# Fitting a helical minibinder to MobB

An arginine stands at the edge of a leucine-rich surface on the bacterial mobilization protein MobB, offering a positive charge right beside a greasy patch. A 94-residue minibinder is modelled against this site, which it meets mainly with its first two helices and the loop between them.

The target, MobB: MDSQDRKPHTVRVRLTTAQLTDLRNQAQAANKSMSELIRLRATHQAVISHADDSTAQRIDQLGRLLKHLYPKDKGWASGDDRRRWWQLVEELRRTAAMLRRTP

The starting binder: SPRAKKYSRLIDTLVKLAKIPKKNSRIQLEALGVLLEILQNSNFDDFEKSKLKRKFRRLHSIIEGFRDDDDVTDEQREILDKIFKEIKEFLKSL

Structure prediction before any mutation:
């Protein structure tokens, strides 16, 4: 365990109060320690907030509901209504994917 | 802010879904439910709030319009009231 988890090197940086507060808030949102957040950011690894991941999951559920309720062969739905329906499904898919992407 | 831009687009889509005709009230309720969760849980920082300011002012007017609609069900009104409260708290926090 010690050899696998060793982090023997230290770097010191000075931060403004605003920068420190920002990093603290990011770490809390990601449910990570400050050290782990800094390591992820500095090594270009993905950091996804718990809230953004939860929102993306709810959007996926909403997209599935739209597909389930799709008015195929329903007399009350015009061709324009069906096209608009698929546009909304695609917008939701795109938005969930965008929320999951890191900057 | 990329995060603020993503949520701005998401809010627009959720509003479109909330306007779908009443035959699909389940979709309307789910879209409003997601909107409420965003308002309660996204924890926007001060920079993101500044970028979302205009969007939330518009959303405030849109939600007010939904609440004034005579066709709103009791279940929809309950969610809309919660959304309205959260928007007011967001705008107050600026």
């Amino acid at each position: 365990m010690d050899s696998q988890d060793r982090k023997p090197h230290t770097v010191r940086v000075r931060l403004t109060t605003a920068q420190l507060t920002d990093l603290r808030n990011q770490a809390q949102a990601a449910n990570k320690s400050m050290s782990e957040l800094i390591r992820l950011r500095a090594t270009h690894q993905a950091v996804i907030s718990h809230a953004d991941d939860s929102t993306a999951q709810r959007i996926d559920q909403l997209g599935r509901l739209l597909k389930h309720l799709y008015p195929k062969d329903k007399g009350w739905a015009s061709g324009d209504d069906r096209r608009r329906w698929w546009q909304l499904v695609e917008e939701l898919r795109r938005t969930a994917a965008m929320l999951r992407r890191t900057p | 802010s990329p995060r603020a831009k993503k949520y701005s687009r998401l809010i627009d889509t959720l509003v479109k879904l909330a306007k779908i005709p009443k035959k699909n009230s389940r979709i309307q309720l789910e879209a409003l439910g997601v909107l409420l969760e965003i308002l309660q849980n996204s924890n926007f920082d001060d920079f993101e709030k500044s970028k979302l300011k205009r969007k939330f002012r518009r959303l405030h007017s849109i939600i007010e319009g939904f609440r004034d609609d005579d066709d709103v069900t009791d279940e929809q009104r309950e969610i809309l009231d919660k959304i309205f409260k959260e928007i007011k708290e967001f705008l107050k926090s600026l």

All structures and outcomes here are computed, with no binding measurements behind them. Each design mutates the parent sequence, meaning the best binder so far, and is compared with it.

## Along the first helix

The first design combines Y7G and K16N, and the modelled interaction gets much weaker. In the parent sequence, the binder's Tyr7 hydrogen-bonds to the target's Asp52 and rests against Leu99, while its Lys16 lies on the target's Leu88 and forms a salt bridge with Glu91. Glycine removes the ring and asparagine removes the charge. The mutant has no reliable placement on MobB, and either change could be responsible.

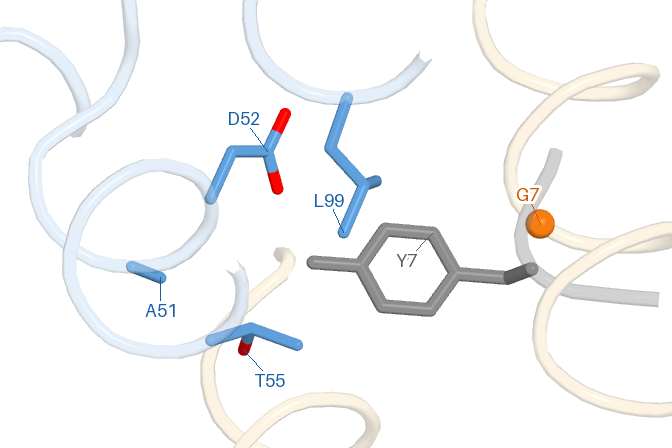
Y7G laid onto the parent's pose near target Asp52 and Leu99, with the old side chain gray, the new one orange and target residues blue. Here and below, any dashes link polar atoms that lie close in one sampled model; a bond that most other predictions lack is treated as absent in the text.

K6H with L10I leaves predicted binding about where it was. The binder's Lys6 hydrogen-bonds to the target backbone at Met98 and Arg101; histidine stays against Met98 and bonds to Thr102 instead. Isoleucine, the same size as leucine, keeps position 10 against the target's Ile59 and Thr95. The parent sequence stays.

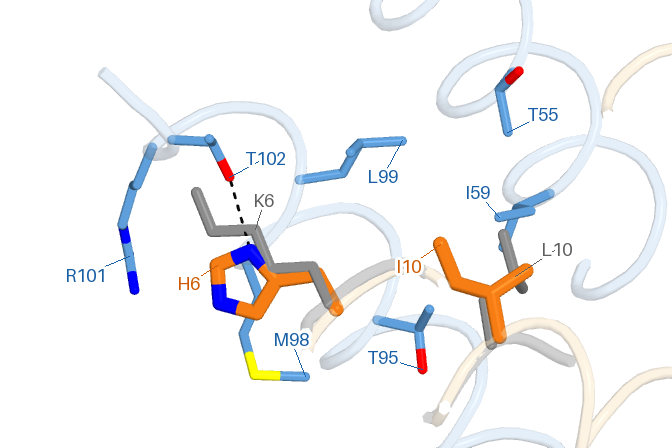
K6H and L10I among target Ile59, Thr95, Met98 and Thr102.

## The leucine patch

Pairing L17Y with I27L brings a large predicted loss. The binder's Leu17 nestles among the target's Leu62, Leu66, Leu88 and Leu92. Tyrosine keeps those neighbours and adds a hydrogen bond to the Leu88 backbone, but leucine at binder position 27 retains only Leu66, giving up Leu69 and Trp85. The binder's Thr13, Lys16 and Asn24 also lose packing, suggesting that the new shapes disturb the fit over a wider area.

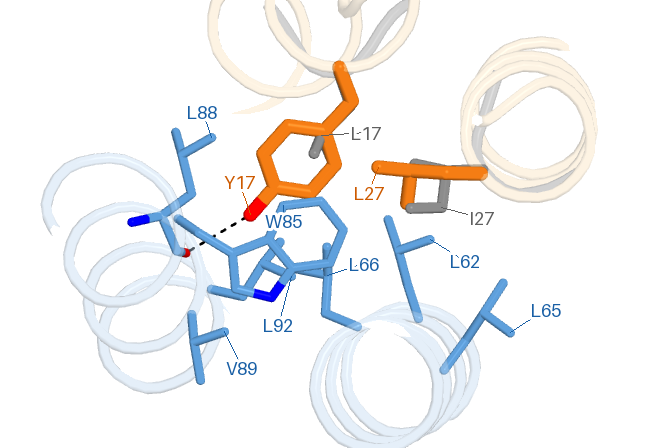
L17Y and I27L beside target Leu62, Leu66, Trp85, Leu88 and Leu92.

With L17Q and I27V, the modelled interaction weakens sharply. Glutamine brings a polar amide to the target's leucine patch, where it would have few hydrogen-bond partners, and valine shortens the side chain that reached Leu69 and Trp85. Both are plausible costs, but the binder's position is too uncertain to trace new contacts.

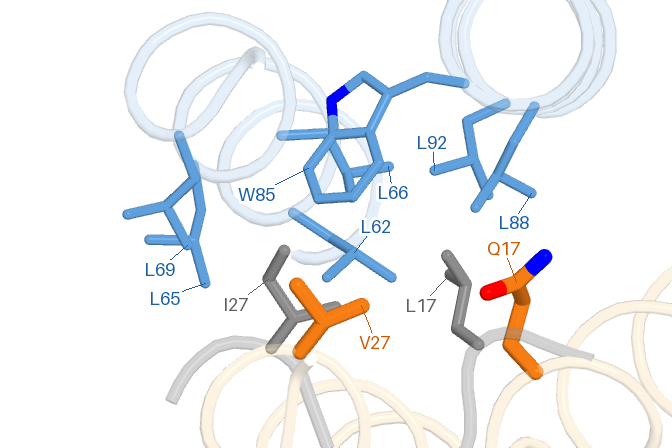
L17Q and I27V near target Leu66, Leu69, Trp85 and Leu92.

## The polar rim

R3K on its own is a large predicted loss. The binder's Arg3, near the start of the first helix, forms a salt bridge with the target's Asp52. Lysine carries the same charge but finds no lasting partner. The binder's Lys6 takes up Asp52 and drops its backbone bond to Met98, while Tyr7 loses its packing on Asp52 and Leu99. Arginine's broad, flat tip may be what keeps this corner organized.

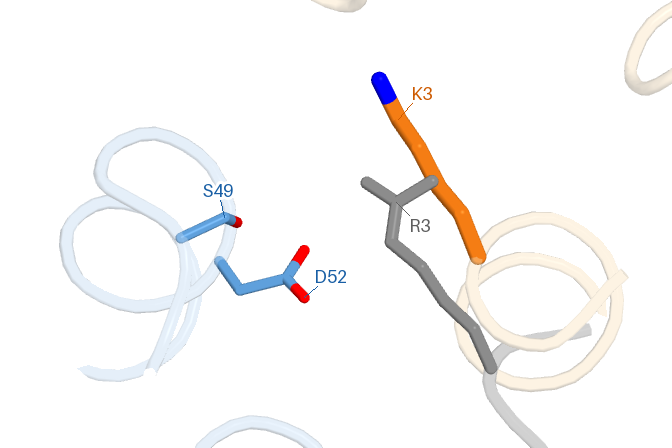
R3K near target Ser49 and Asp52.

The modelled interaction gets weaker with E30Y and S42Q. On the binder's second helix, tyrosine trades Glu30's salt bridge to the target's Arg58 for a hydrogen bond to Gln61 and wider packing. Gln42, in a binder loop, gains hydrogen bonds to the target's Thr55 and the Ala51 backbone. The added contacts bring no net benefit, though the pair cannot show whether the lost charge is the cause.

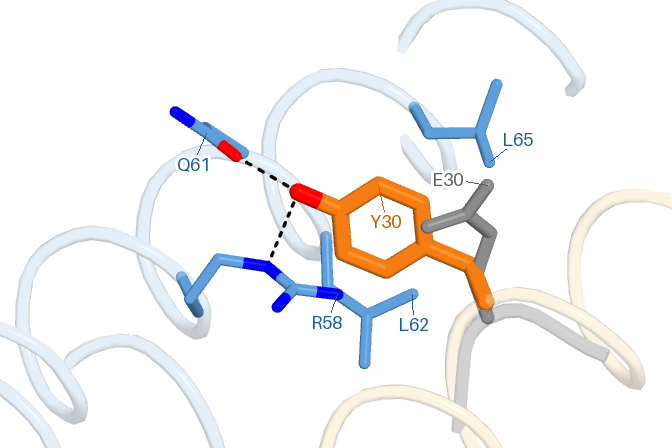
E30Y beside target Arg58, Gln61, Leu62 and Leu65.

K6N makes little difference to predicted binding. Asparagine still touches the target's Met98 but lacks lysine's backbone hydrogen bonds and its contact with Leu99. Together with the earlier histidine, this suggests that those bonds are dispensable. The parent sequence keeps its lysine.

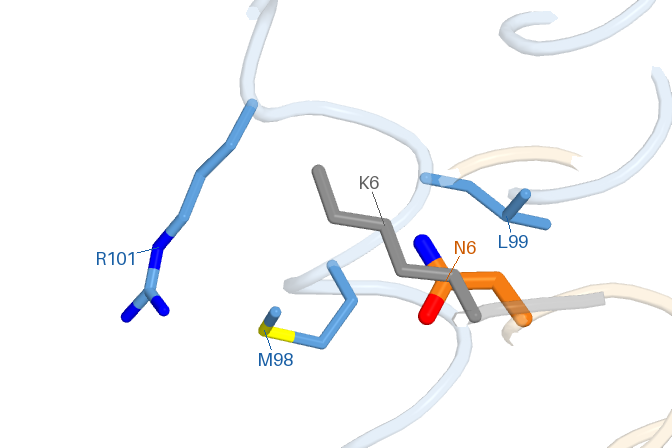
K6N near target Met98, Leu99 and Arg101.

## Between Ile59 and Thr95

Next comes L10K, and the modelled interaction becomes far weaker. The binder's Leu10 sits against the target's Ile59 and Thr95, so lysine would put a charge into largely nonpolar surroundings. The cost of stripping water from that charge may explain why the mutant has no dependable binding pose.

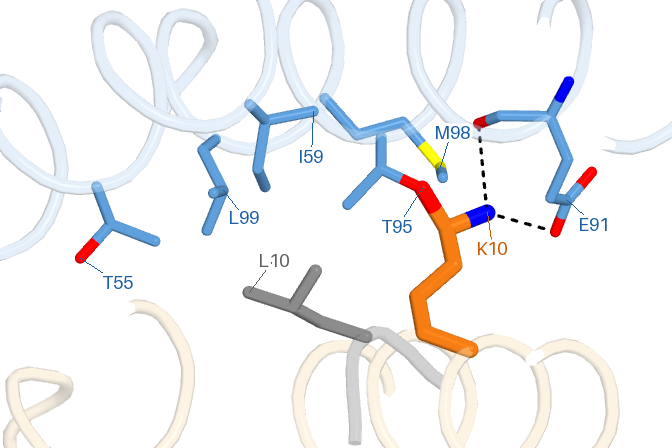
L10K with target Thr55, Ile59, Thr95 and Leu99 around it.

## Around Ala51 and Asp52

Predicted binding holds steady with N41G, which is not carried forward. The binder's Asn41, at the end of the second helix, only grazes the target's Ala51, and glycine does the same. There seems to be little here to lose.

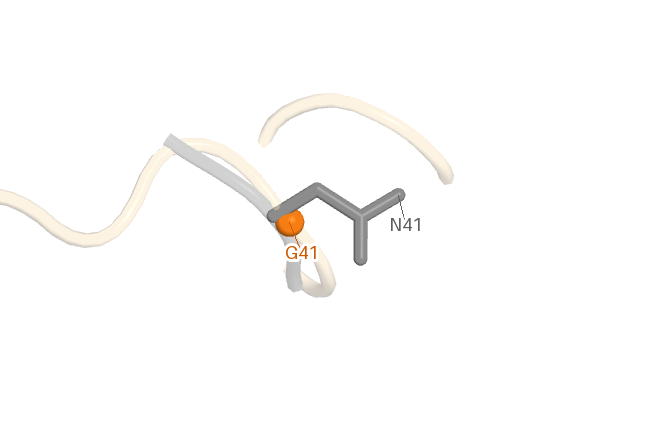
N41G, with no target residue close enough to be drawn.

Combining R3K and N41K gives a predicted loss. Neither binder lysine holds a steady contact with MobB, so the salt bridge from position 3 to the target's Asp52 is missing again. The drop is smaller than with R3K alone, a difference the contacts do not explain.

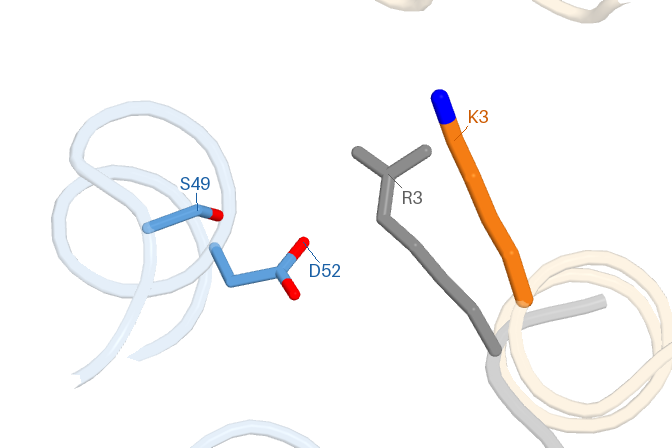
R3K in the double mutant, near target Ser49 and Asp52.

For Y7N, the predicted loss is large. Asparagine can form hydrogen bonds, but it lacks the length and ring with which the binder's Tyr7 reaches both Asp52 and Leu99 on the target. No trustworthy pose emerges. Because this mutation stands alone, it shows that position 7 matters in its own right.

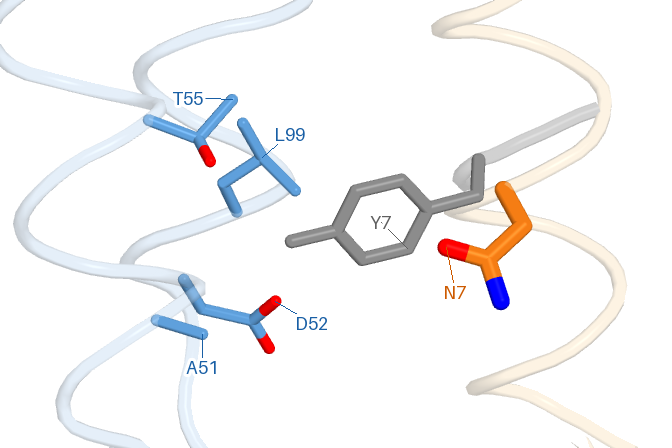
Y7N near target Ala51, Asp52, Thr55 and Leu99.

## Around Arg58

L14F together with E37Q weakens the modelled interaction. Phenylalanine turns the binder's glancing contact with target Leu62 into firm packing, but the binder's Leu17 loses its hold on Leu62, Leu66 and Leu92, perhaps crowded by the ring. Meanwhile, glutamine replaces Glu37's salt bridge to the target's Arg58 with hydrogen bonds to Arg58 and Ser54. Either change could account for the loss.

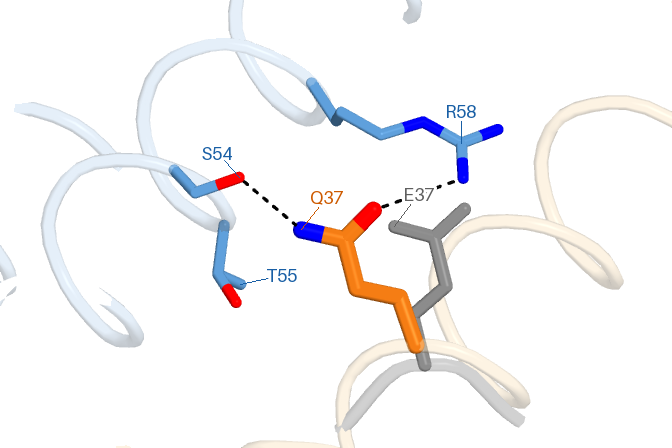
E37Q beside target Ser54, Thr55 and Arg58.

A design with E37D and S42A comes out level in predicted binding, so the parent sequence stands. The shorter aspartate keeps the salt bridge to the target's Arg58 without packing against it, and alanine brushes Ala51 as serine did. The binder's Glu30 loses its own bridge to Arg58, so one acidic partner may be enough.

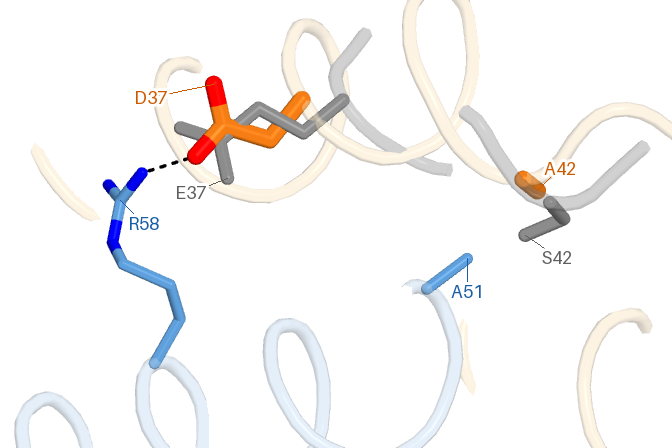
E37D and S42A with target Ala51 and Arg58.

## From Asp52 to Thr95

R3Y plus Y7F leaves the modelled interaction much weaker. The mutations remove the charge at binder position 3 and the hydroxyl at position 7, the groups that bonded to the target's Asp52. The resulting pose is unreliable. Keeping a ring at position 7 does not rescue this pair, though phenylalanine is never tested alone.

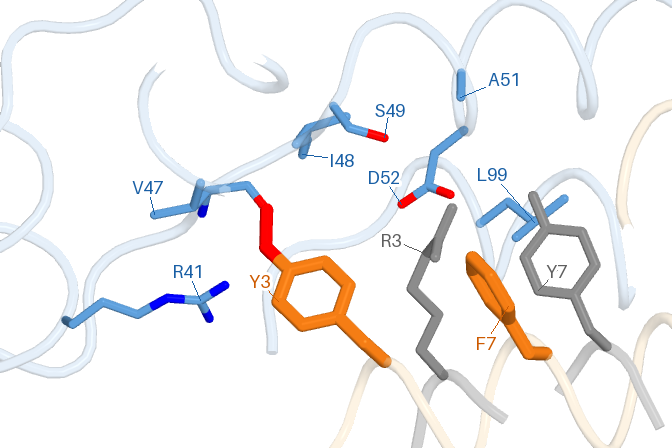
R3Y and Y7F near target Ile48, Asp52 and Leu99.

The single mutation L10F produces a steep predicted loss. The binder's new ring keeps contact with the target's Thr95 but leaves Ile59 for Thr55 and Leu99, and the binder's Val34 now meets Leu62. Phenylalanine is hydrophobic like leucine, so the likely trouble is bulk that forces the helices to sit differently.

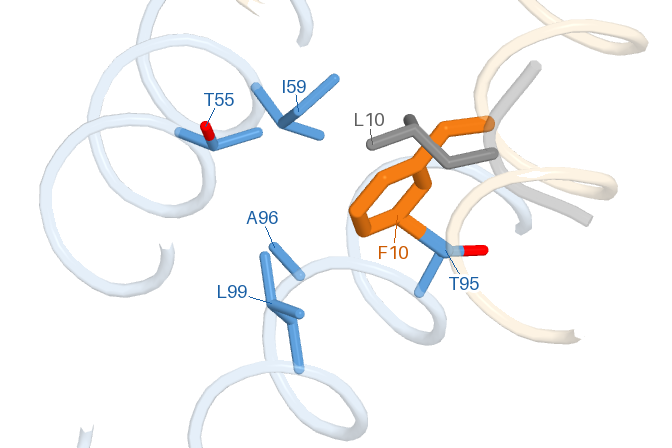
L10F among target Thr55, Ile59, Thr95 and Leu99.

With L10A, the modelled interaction gets stronger, and this design becomes the parent sequence. Alanine only skims the target's Ile59, Thr95 and Leu99, and the binder's Glu30 loses its salt bridge to Arg58, so the contacts alone do not explain the gain. One reading fits the whole series: space here is tight and unfriendly to charge, tolerating leucine or isoleucine but favoring something smaller. Alanine also forms helices readily.

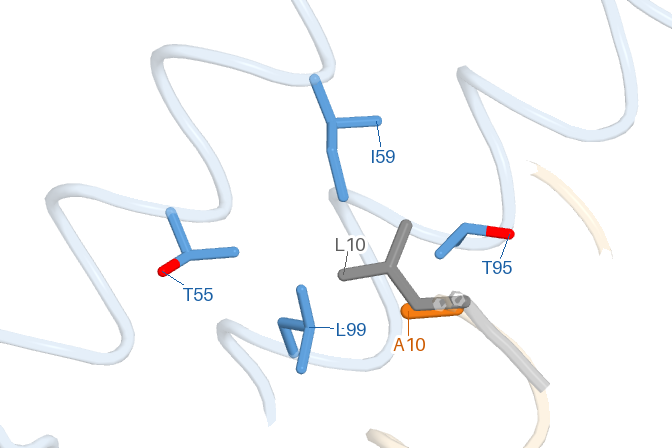
L10A facing target Thr55, Ile59, Thr95 and Leu99.

Y7Q, made on the new parent sequence, is a predicted loss. Glutamine makes only faint contact with the target's Asp52 and Leu99 and does not reproduce tyrosine's hydrogen bond. The binder's Lys6 also slips from Leu99 and the Met98 backbone. New contacts farther along, including a hydrogen bond from binder Thr13 to target Thr95, do not compensate.

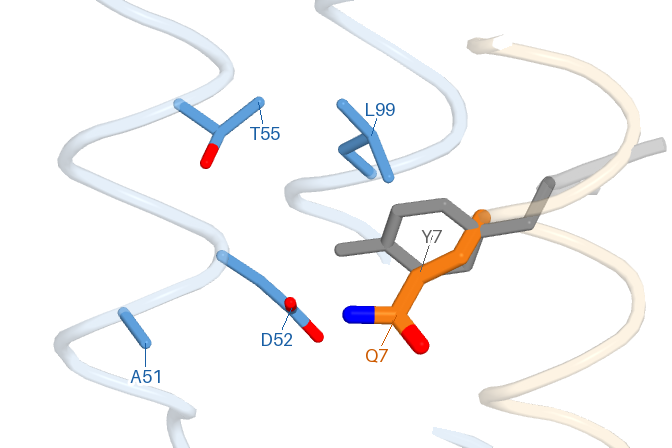
Y7Q near target Asp52, Thr55 and Leu99.

## Beside Trp85

I20M with R26L strengthens the modelled interaction, and both are carried forward. In the binder's loop, Ile20 only just reaches the target's Leu88, whereas the longer, flexible methionine settles against both Leu88 and Trp85. On the second helix, Leu26 keeps the contact that arginine made with the target's Leu65, now without a charge. Both suit a hydrophobic surface, and their contributions cannot be separated.

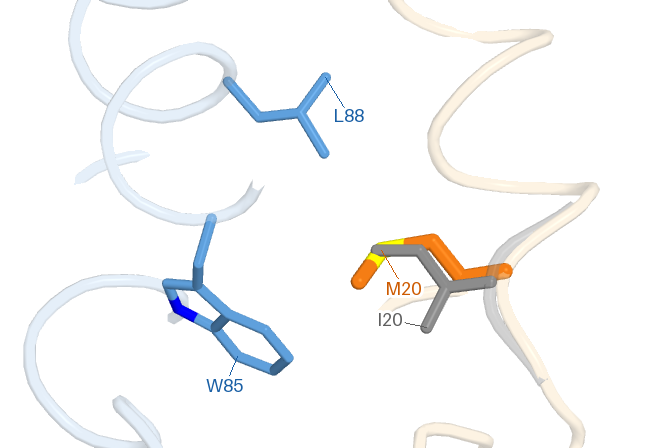
I20M beside target Trp85 and Leu88.

## What MobB asks of a binder

The best design overall carries L10A, I20M and R26L. It is predicted to bind more strongly than the starting binder, with a confidently modelled interface in which the binder's Glu30 again pairs with the target's Arg58.

The final sequence: SPRAKKYSRAIDTLVKLAKMPKKNSLIQLEALGVLLEILQNSNFDDFEKSKLKRKFRRLHSIIEGFRDDDDVTDEQREILDKIFKEIKEFLKSL

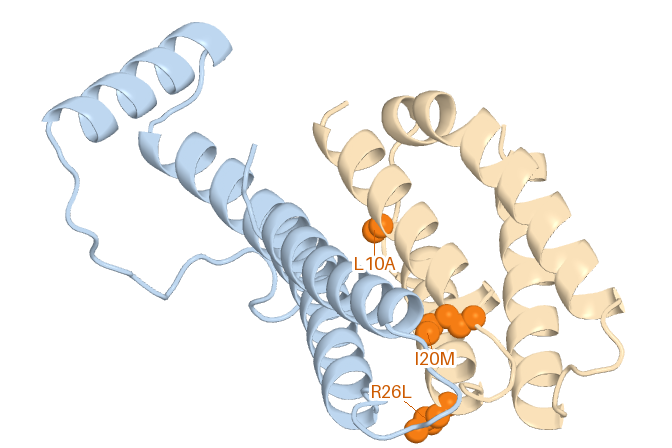
The final complex, with the target pale blue, the binder pale orange and the side chains that differ from the start as orange spheres.

At the target's Asp52, the predictions favor arginine at binder position 3 and tyrosine at 7, whose ring also covers the target's Leu99. Lysine is a poor substitute for the first, as are asparagine and glutamine for the second. Binder position 10 does best with alanine, and badly with lysine or phenylalanine.

Across the target's leucine patch and Trp85, the predictions favor well-fitting nonpolar side chains: Leu17 and Ile27 in the binder, joined by Met20 and Leu26. Designs with a new aromatic ring at binder position 14 or 17, or a polar amide at 17, all lose ground. Acidic residues at binder positions 30 and 37 are worth keeping opposite the target's Arg58. Both lessons rest on paired mutations, so they are less certain for any single position.

Binder positions 6, 41 and 42 look more forgiving. Extra contacts alone are a poor guide on this target, where the predictions favor preserving the bonds to Asp52, leaving room between Ile59 and Thr95, and covering the hydrophobic surface without crowding it.